The target is an acylphosphatase from Betaproteobacteria.

Target sequence: MNSVLEARRLVISGQVQGVSFRAAMVTEARRHGARGWVRNLTGGQVEAVIGGSGETVALMIAWARRGPPAALVTQVLVEEAQPEALTDYEHFIQIASL

Starting binder sequence: MLTFLEFLLEANISESDFDIIADMAKEFKELGLSAKSFKKSLKKFVKARYGKKAGDLVDKIDDKSAEKFFNFSDKEIKKFKKEFLKKSNQ

Backbone model:
């Protein structure tokens, strides 16, 4: 298993809850070997931490700016994240909403 | 060999997937990744969505054409997208 070289935290705003965003993101992460998690936030955003090769992380960010067909993404804030936080994540999963 | 535009037309890339591909190039550049790395990841992306035959078309893209697309500014991407959509609708 390749080591996680990059990690990013995303906060995704717009009409992004109730549109299958999290499920679609899990599907895309599986296709491309990304690790991490995704959840809803109380304010209506979707939050994710994505880990993998730089190529995988870049692809997932590009995908997140569009989201699934029903979503209307207005902003994606991208922040550095620590790859160490994803060491125990072998896959990309939904976690409990906040 | 194919130009990047010819590849998009031959593989029948959708408008929404074009937008993802253009954003991939921007994110690759922001992370300091190369045009060669972008082309490799593009093959995986296209194969996953359009099948092996379409993914194999990525290998036929002229490297200079792929590098040119990779280095497009936002303005150049918008102009290129208009040309792509016009030709794909004909």
């Amino acid at each position: 298993m390749n080591s996680v070289l990059e990690a990013r935290r995303l906060v995704i705003s717009g009409q992004v809850q109730g549109v299958s965003f999290r499920a679609a993101m899990v599907t895309e992460a599986r296709r491309h070997g990304a690790r991490g998690w995704v959840r809803n936030l109380t304010g209506g955003q979707v939050e994710a931490v994505i880990g993998g090769s730089g190529e995988t992380v870049a692809l997932m960010i590009a995908w997140a700016r569009r989201g699934p067909p029903a979503a209307l993404v207005t902003q994606v804030l991208v922040e550095e994240a620590q790859p160490e936080a994803l060491t125990d994540y072998e896959h990309f999963i939904q976690i409990a909403s906040l | 060999m194919l130009t990047f535009l010819e590849f998009l037309l031959e593989a029948n890339i959708s408008e929404s997937d074009f937008d993802i591909i253009a954003d991939m190039a921007k994110e690759f550049k922001e992370l300091g990744l190369s045009a060669k790395s972008f082309k490799k990841s593009l093959k995986k992306f296209v194969k996953a969505r359009y099948g092996k035959k379409a993914g194999d078309l990525v290998d036929k893209i002229d490297d200079k054409s792929a590098e040119k697309f990779f280095n497009f500014s936002d303005k150049e991407i918008k102009k290129f997208k208009k040309e792509f959509l016009k030709k794909s609708n004909q």

All structures and outcomes here are computed predictions rather than laboratory measurements.

## Trial 1

Q: Would the binder edits p.Asp19Gln, p.Ile20Leu and p.Phe28Tyr tighten or loosen the predicted grip on the target?

A: Loosen it, compared with the starting design, our template. In the template's second helix, Asp19 rests against target Arg66, Ile20 against Trp63 and Arg66, and Phe28 against Glu55 and Ala58. The variant cannot be placed reliably. Lost charge, altered branching or the added hydroxyl could each be responsible.

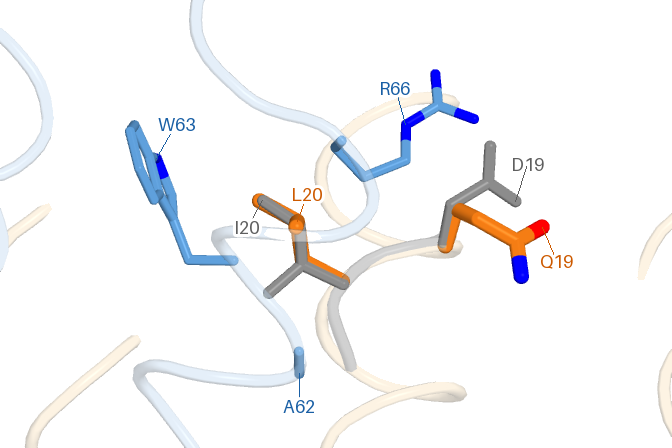
p.Ile20Leu and p.Asp19Gln overlaid on the template's pose, with old side chains gray, new ones orange and target Ala62, Trp63 and Arg66 blue. In every panel, a dashed line is a polar contact in that particular model; the text follows the consensus of the predictions, so the two can differ.

## Trial 2

Q: With p.Glu27Asp, p.Leu31Val and p.Arg49Ile, does predicted binding match, exceed or fall short of the template's?

A: It falls short. Binder Glu27 lies across target Ala58, Ile61 and Ala62 and forms a salt bridge with Arg65. Binder Leu31 touches target Ala58, while binder Arg49 pairs with target Glu28, despite the like-charged Arg31 nearby. No dependable pose emerges. Shorter side chains may not reach, and isoleucine cannot form a salt bridge.

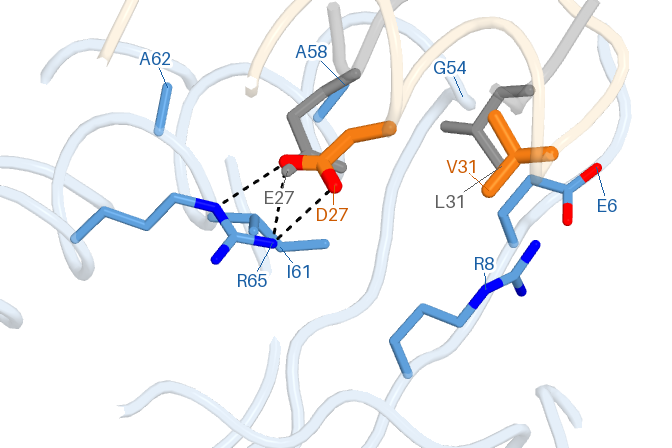
p.Glu27Asp and p.Leu31Val near target Ala58, Ile61, Ala62 and Arg65.

## Trial 3

Q: What's the likely effect of p.Glu27Leu?

A: A predicted loss in binding, with the binder's placement uncertain. Leucine could in principle cover target Ala58, Ile61 and Ala62, but it cannot pair with Arg65. This lone edit suggests that the position needs glutamate's charged tip as well as its carbon stem.

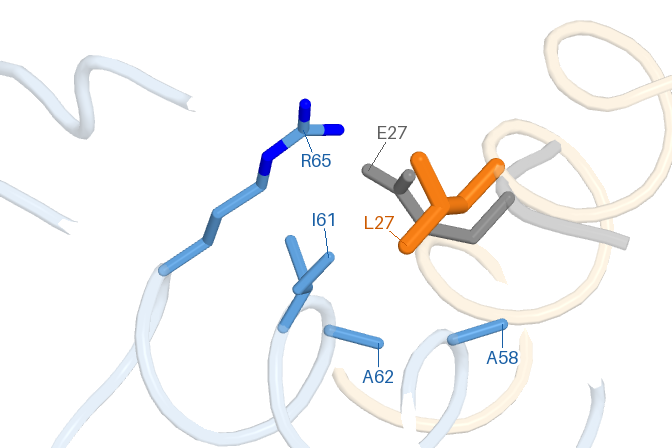
p.Glu27Leu beside target Ala58, Ile61, Ala62 and Arg65.

## Trial 4

Q: May I ask whether p.Glu27Lys with p.Leu31Tyr is bad news for predicted binding?

A: Yes, it's bad news, and no convincing complex appears. Lysine puts a positive charge where glutamate paired with target Arg65, and tyrosine may crowd the spot where leucine met target Ala58. We cannot separate the two effects.

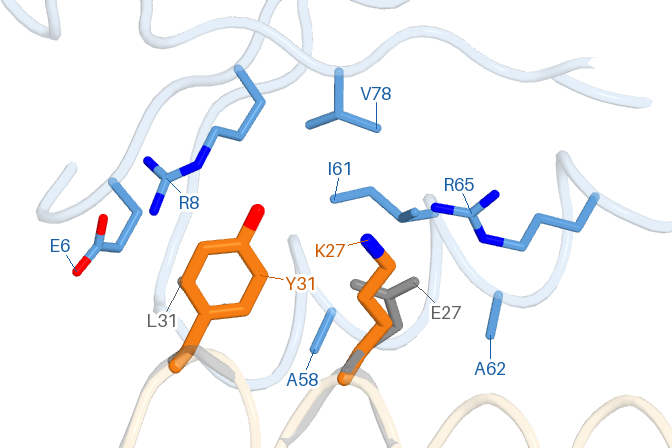
p.Glu27Lys and p.Leu31Tyr overlaid on the template's pose near target Ala58, Ile61 and Arg65.

## Trial 5

Q: Would p.Glu27Pro, p.Leu33Ala and p.Ser41Glu tighten or loosen the modelled grip?

A: Loosen it. Binder Leu33, in a loop, covers target Gly54 and Glu55, and Ser41, in the third helix, grazes Glu55. The variant's pose is unresolved. Proline removes the partner of target Arg65 and may bend the helix, alanine covers less surface, and the new glutamate may repel Glu55.

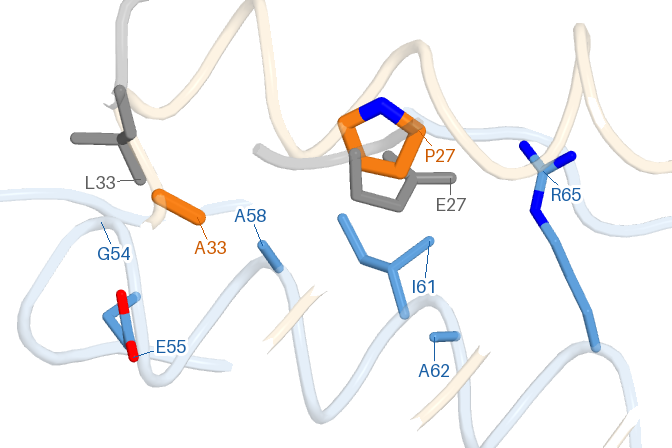
p.Glu27Pro and p.Leu33Ala near target Gly54, Glu55, Ala58 and Arg65.

## Trial 6

Q: With p.Ser16His and p.Ala48Ser, does computed binding match, exceed or fall short of the template's?

A: It exceeds it by a wide margin. Neither original residue touches the target consistently. Now His16, in the second helix, leans on target Arg66 and hydrogen-bonds to the backbone of Gly67, while Ser48, in the third, meets target Arg31. Binder Ser37 loses its hydrogen bond to target Glu55. The broader footprint probably outweighs that loss, though neither edit can be credited alone. Both enter the template.

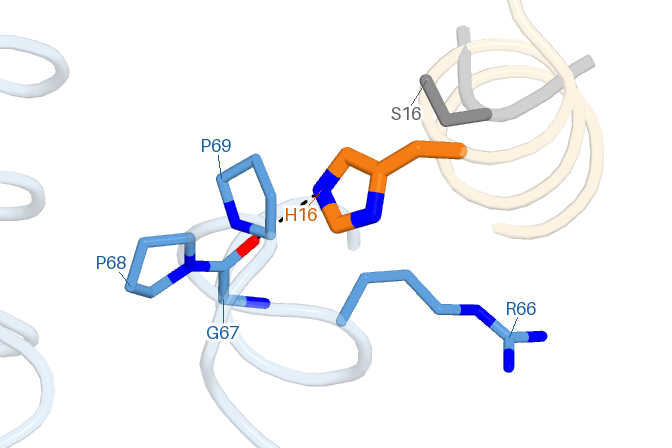
p.Ser16His beside target Arg66, Gly67, Pro68 and Pro69.

## Trial 7

Q: What's the likely effect of p.Phe72Met?

A: Likely no real change in predicted binding. At this binder loop position, neither phenylalanine nor methionine makes lasting contact with the target, which probably explains the indifference. The template keeps Phe72.

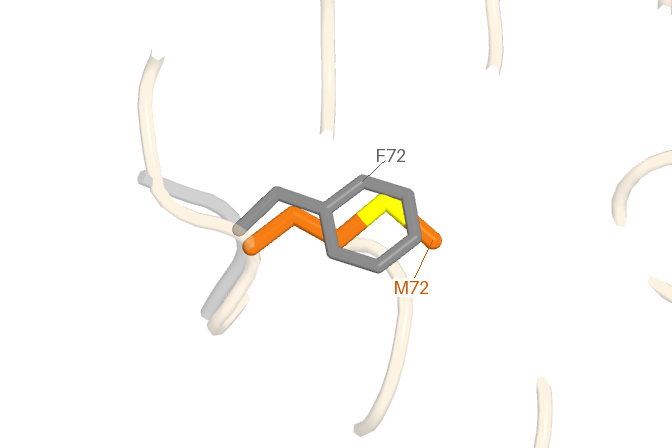
p.Phe72Met, with no target residue close enough to draw.

## Trial 8

Q: Is p.Ser37Asp with p.Ser41Ala bad news for modelled binding?

A: Yes, very bad news. Both binder serines brush target Glu55, and Ser41 also brushes Leu59. Afterwards, Asp37 sets a negative charge close to Glu55, and Ala41 keeps only the faint touch on Leu59. Repulsion is a plausible cause, although the smaller alanine may contribute.

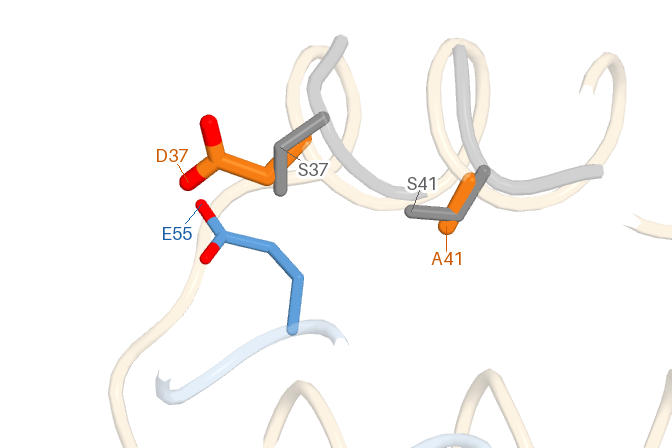
p.Ser37Asp and p.Ser41Ala beside target Glu55.

## Trial 9

Q: Would p.Leu31Met tighten or loosen the predicted grip?

A: Tighten it. In the current template, Leu31 sits on target Gly54 and Ala58. Methionine keeps both contacts and adds Val57. Its longer, unbranched chain seems to follow this nonpolar stretch of helix more closely. Met31 joins the template.

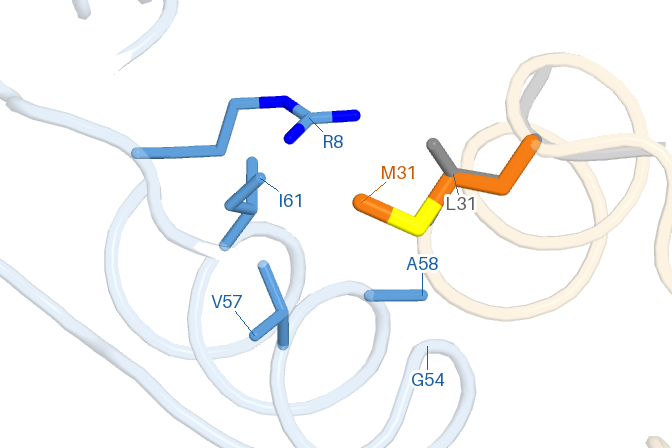
p.Leu31Met against target Gly54, Val57, Ala58 and Ile61.

## Trial 10

Q: With p.Asp23Glu and p.Met24Lys, does expected binding match, exceed or fall short of the template's?

A: It falls far short. Binder Asp23 touches target Ala62 and forms a salt bridge with Arg66, while Met24 covers target Leu59 and Ala62. The variant has no trustworthy placement. Burying lysine's charge on that nonpolar patch is probably costly, and the longer acid may also fit less well.

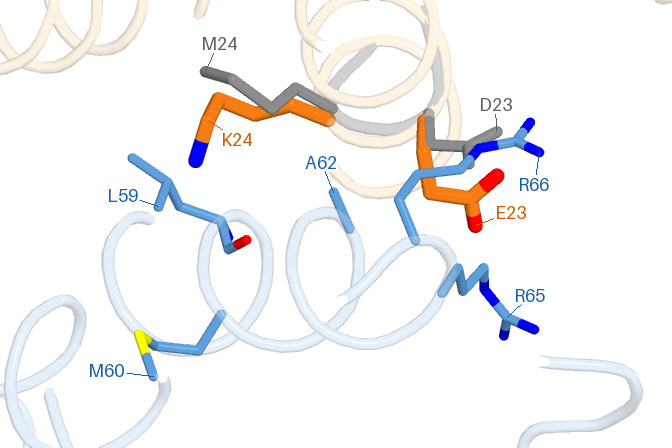
p.Asp23Glu and p.Met24Lys overlaid on the template's pose near target Leu59, Ala62 and Arg66.

## Trial 11

Q: What's the likely effect of p.Phe28His?

A: A large loss in predicted binding. Phenylalanine lies against target Glu55 and Ala58, whereas histidine keeps only Ala58. Binder Ser37 now presses on Glu55, apparently without compensating. A smaller, more polar ring seems a poor substitute for the nonpolar face of phenylalanine.

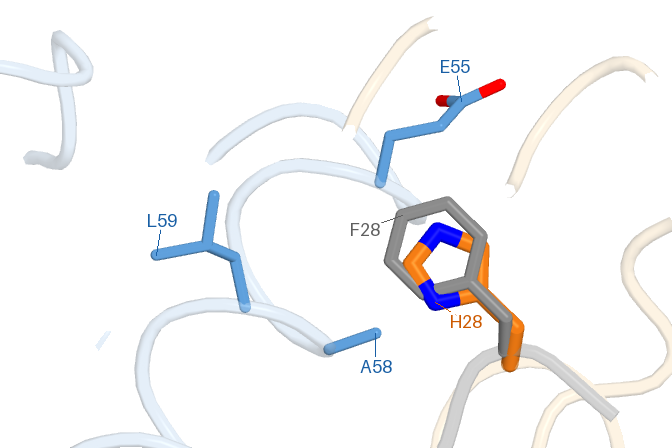
p.Phe28His beside target Glu55, Ala58 and Leu59.

## Trial 12

Q: May I ask whether p.Glu27Gly with p.Phe45Ile is bad news for computed binding?

A: Yes, severely so, and the pose becomes uncertain. Glycine has no side chain to cover the target helix or pair with its Arg65, and it tends to destabilize helices. Isoleucine may not reach target Leu59 as Phe45 does from the binder's third helix. Either could matter.

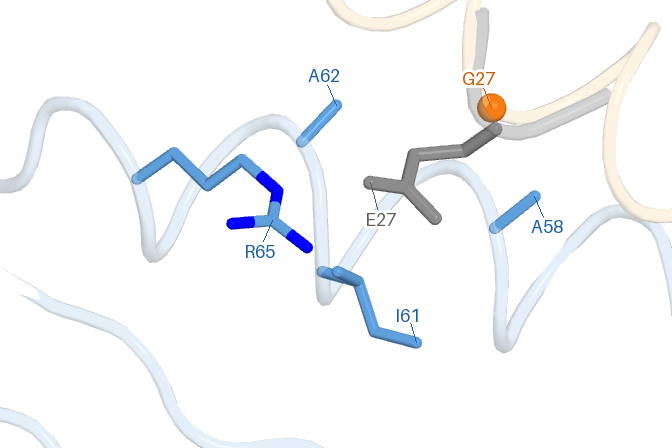
p.Glu27Gly beside target Ala58, Ile61, Ala62 and Arg65.

## Trial 13

Q: Would p.Glu27Arg, p.Phe28Ser and p.Met31Arg tighten or loosen the modelled grip?

A: Loosen it greatly. All three original residues converge on target Ala58, and the variant finds no credible pose. Plausibly, the arginine at 27 repels target Arg65, serine leaves Ala58 poorly covered, and the arginine at 31 brings charge to the nonpolar patch around target Val57.

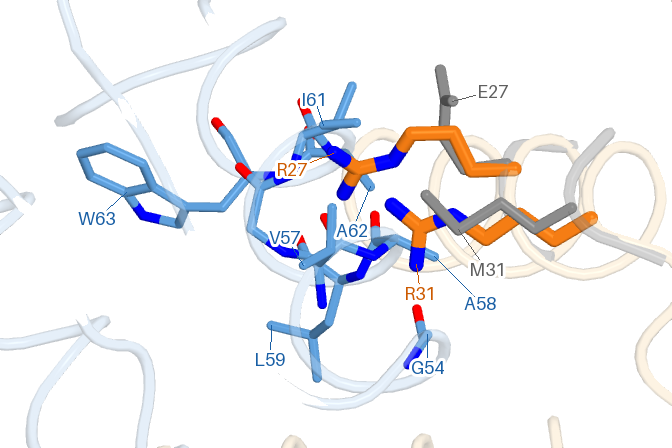
p.Met31Arg and p.Glu27Arg overlaid on the template's pose near target Gly54, Val57, Ala58 and Ile61.

## Trial 14

Q: With p.Lys44Glu, does predicted binding match, exceed or fall short of the template's?

A: It falls far short. Lys44, in the binder's third helix, only skims target His32, but Glu44 meets target Arg66 in a shifted pose. Binder His16 loses Arg66 and Gly67, and Asp19 loses Arg66. Instead, His16 and Arg49 hydrogen-bond to the backbone of target Thr74 and Val73 respectively, and Phe28 gains Ala62. The charge reversal may favor a poorer arrangement, so even a marginal contact position can matter.

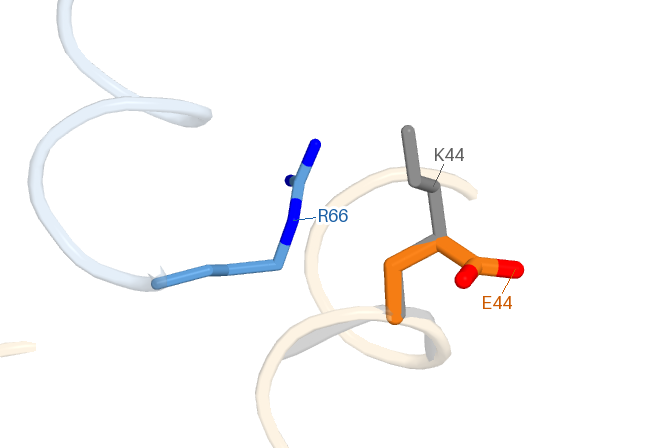
p.Lys44Glu beside target Arg66, with the old binder overlaid on the new pose.

## Trial 15

Q: What's the likely effect of p.Ser41Thr, p.Ile61Val and p.Phe72Met?

A: A predicted gain in binding. Ser41 only grazes target Glu55 and Leu59, whereas Thr41 settles against Leu59, perhaps through its extra methyl group. Binder loop positions 61 and 72 have no stable target contact before or after, and p.Phe72Met alone made little difference earlier. Threonine is a plausible explanation, but it is never tested alone. All three edits enter the template.

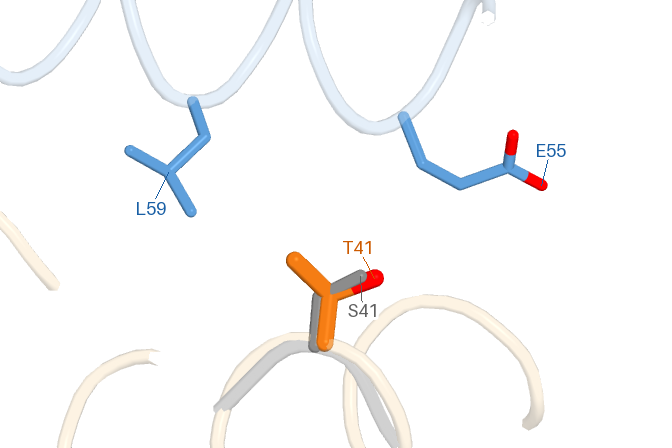
p.Ser41Thr beside target Glu55 and Leu59.

## Trial 16

Q: Are p.Ile20Val, p.Ser37Tyr and p.Phe45Ser bad news for expected binding?

A: Yes, very bad news, with no reliable docking. Valine shortens the side chain lying on target Trp63 and Arg66, tyrosine adds bulk where serine meets target Glu55, and serine replaces the ring on target Leu59. Gaps and crowding could both contribute.

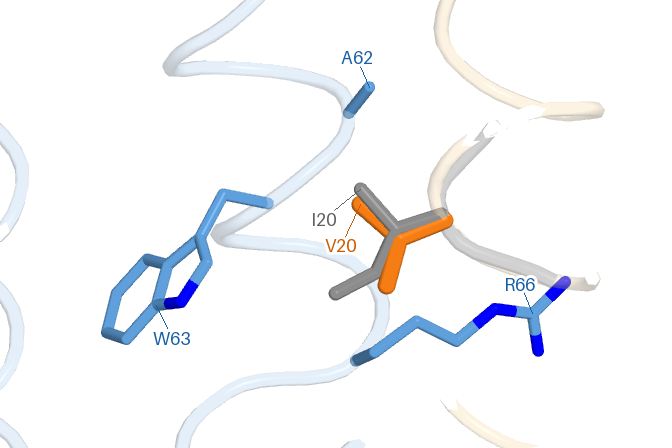
p.Ile20Val overlaid on the template's pose near target Ala62, Trp63 and Arg66.

## Trial 17

Q: Would p.Glu27Tyr, p.Leu33His and p.Lys44Ser tighten or loosen the predicted grip?

A: Loosen it sharply, leaving the pose in doubt. Tyrosine cannot reproduce the salt bridge to target Arg65, histidine makes the cover over target Gly54 and Glu55 more polar, and serine probably loses lysine's slight touch on target His32. Their individual shares are unknown.

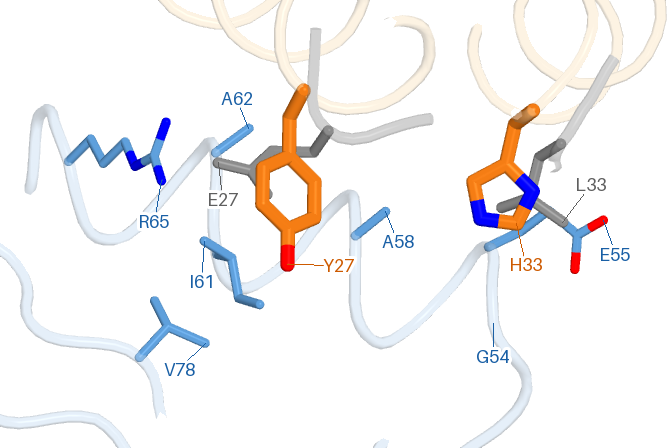
p.Glu27Tyr and p.Leu33His near target Gly54, Glu55, Ala58 and Arg65.

## What the target wants

The best design is the template from trial 15, carrying p.Ser16His, p.Leu31Met, p.Ser41Thr, p.Ala48Ser, p.Ile61Val and p.Phe72Met. Its predicted binding is far better than the starting design's, and its interface is modelled with confidence.

Final binder sequence: MLTFLEFLLEANISEHDFDIIADMAKEFKEMGLSAKSFKKTLKKFVKSRYGKKAGDLVDKVDDKSAEKFFNMSDKEIKKFKKEFLKKSNQ

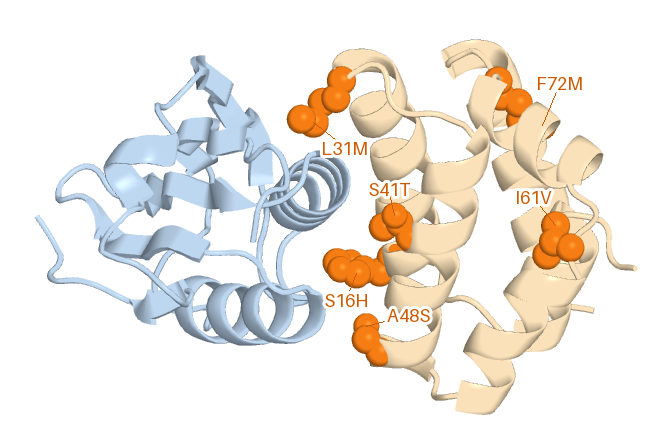
The final complex, with the target pale blue, the binder pale orange and side chains that differ from the start as orange spheres.

The predictions favor nonpolar cover along the target helix from Gly54 to Arg66. Binder Ile20 covers its Trp63, Met24 and Phe45 its Leu59, and Leu33 its Gly54 and Glu55. Single edits support phenylalanine over histidine at binder position 28, facing target Ala58, and methionine over leucine at 31, which reaches target Val57 and, in the final model, Glu6.

Around this core, the predictions favor acids facing the target's arginines: binder Glu27 for Arg65, and Asp19 and Asp23 for Arg66. Every variant that replaces Glu27 fares worse, though only leucine is tested alone. Binder Arg49 supplies the opposite pairing, with target Glu28. Polar residues finish the rim, with binder His16 at the target's Gly67 backbone, Ser48 at its Arg31 and Thr41 at its Leu59, each introduced alongside other edits.

The predictions argue against reversing the charge of binder Lys44. More tentatively, since the evidence comes from combined edits, they disfavor acids near target Glu55, positive charge facing target Arg65, and shrinking or charging the binder's nonpolar core contacts.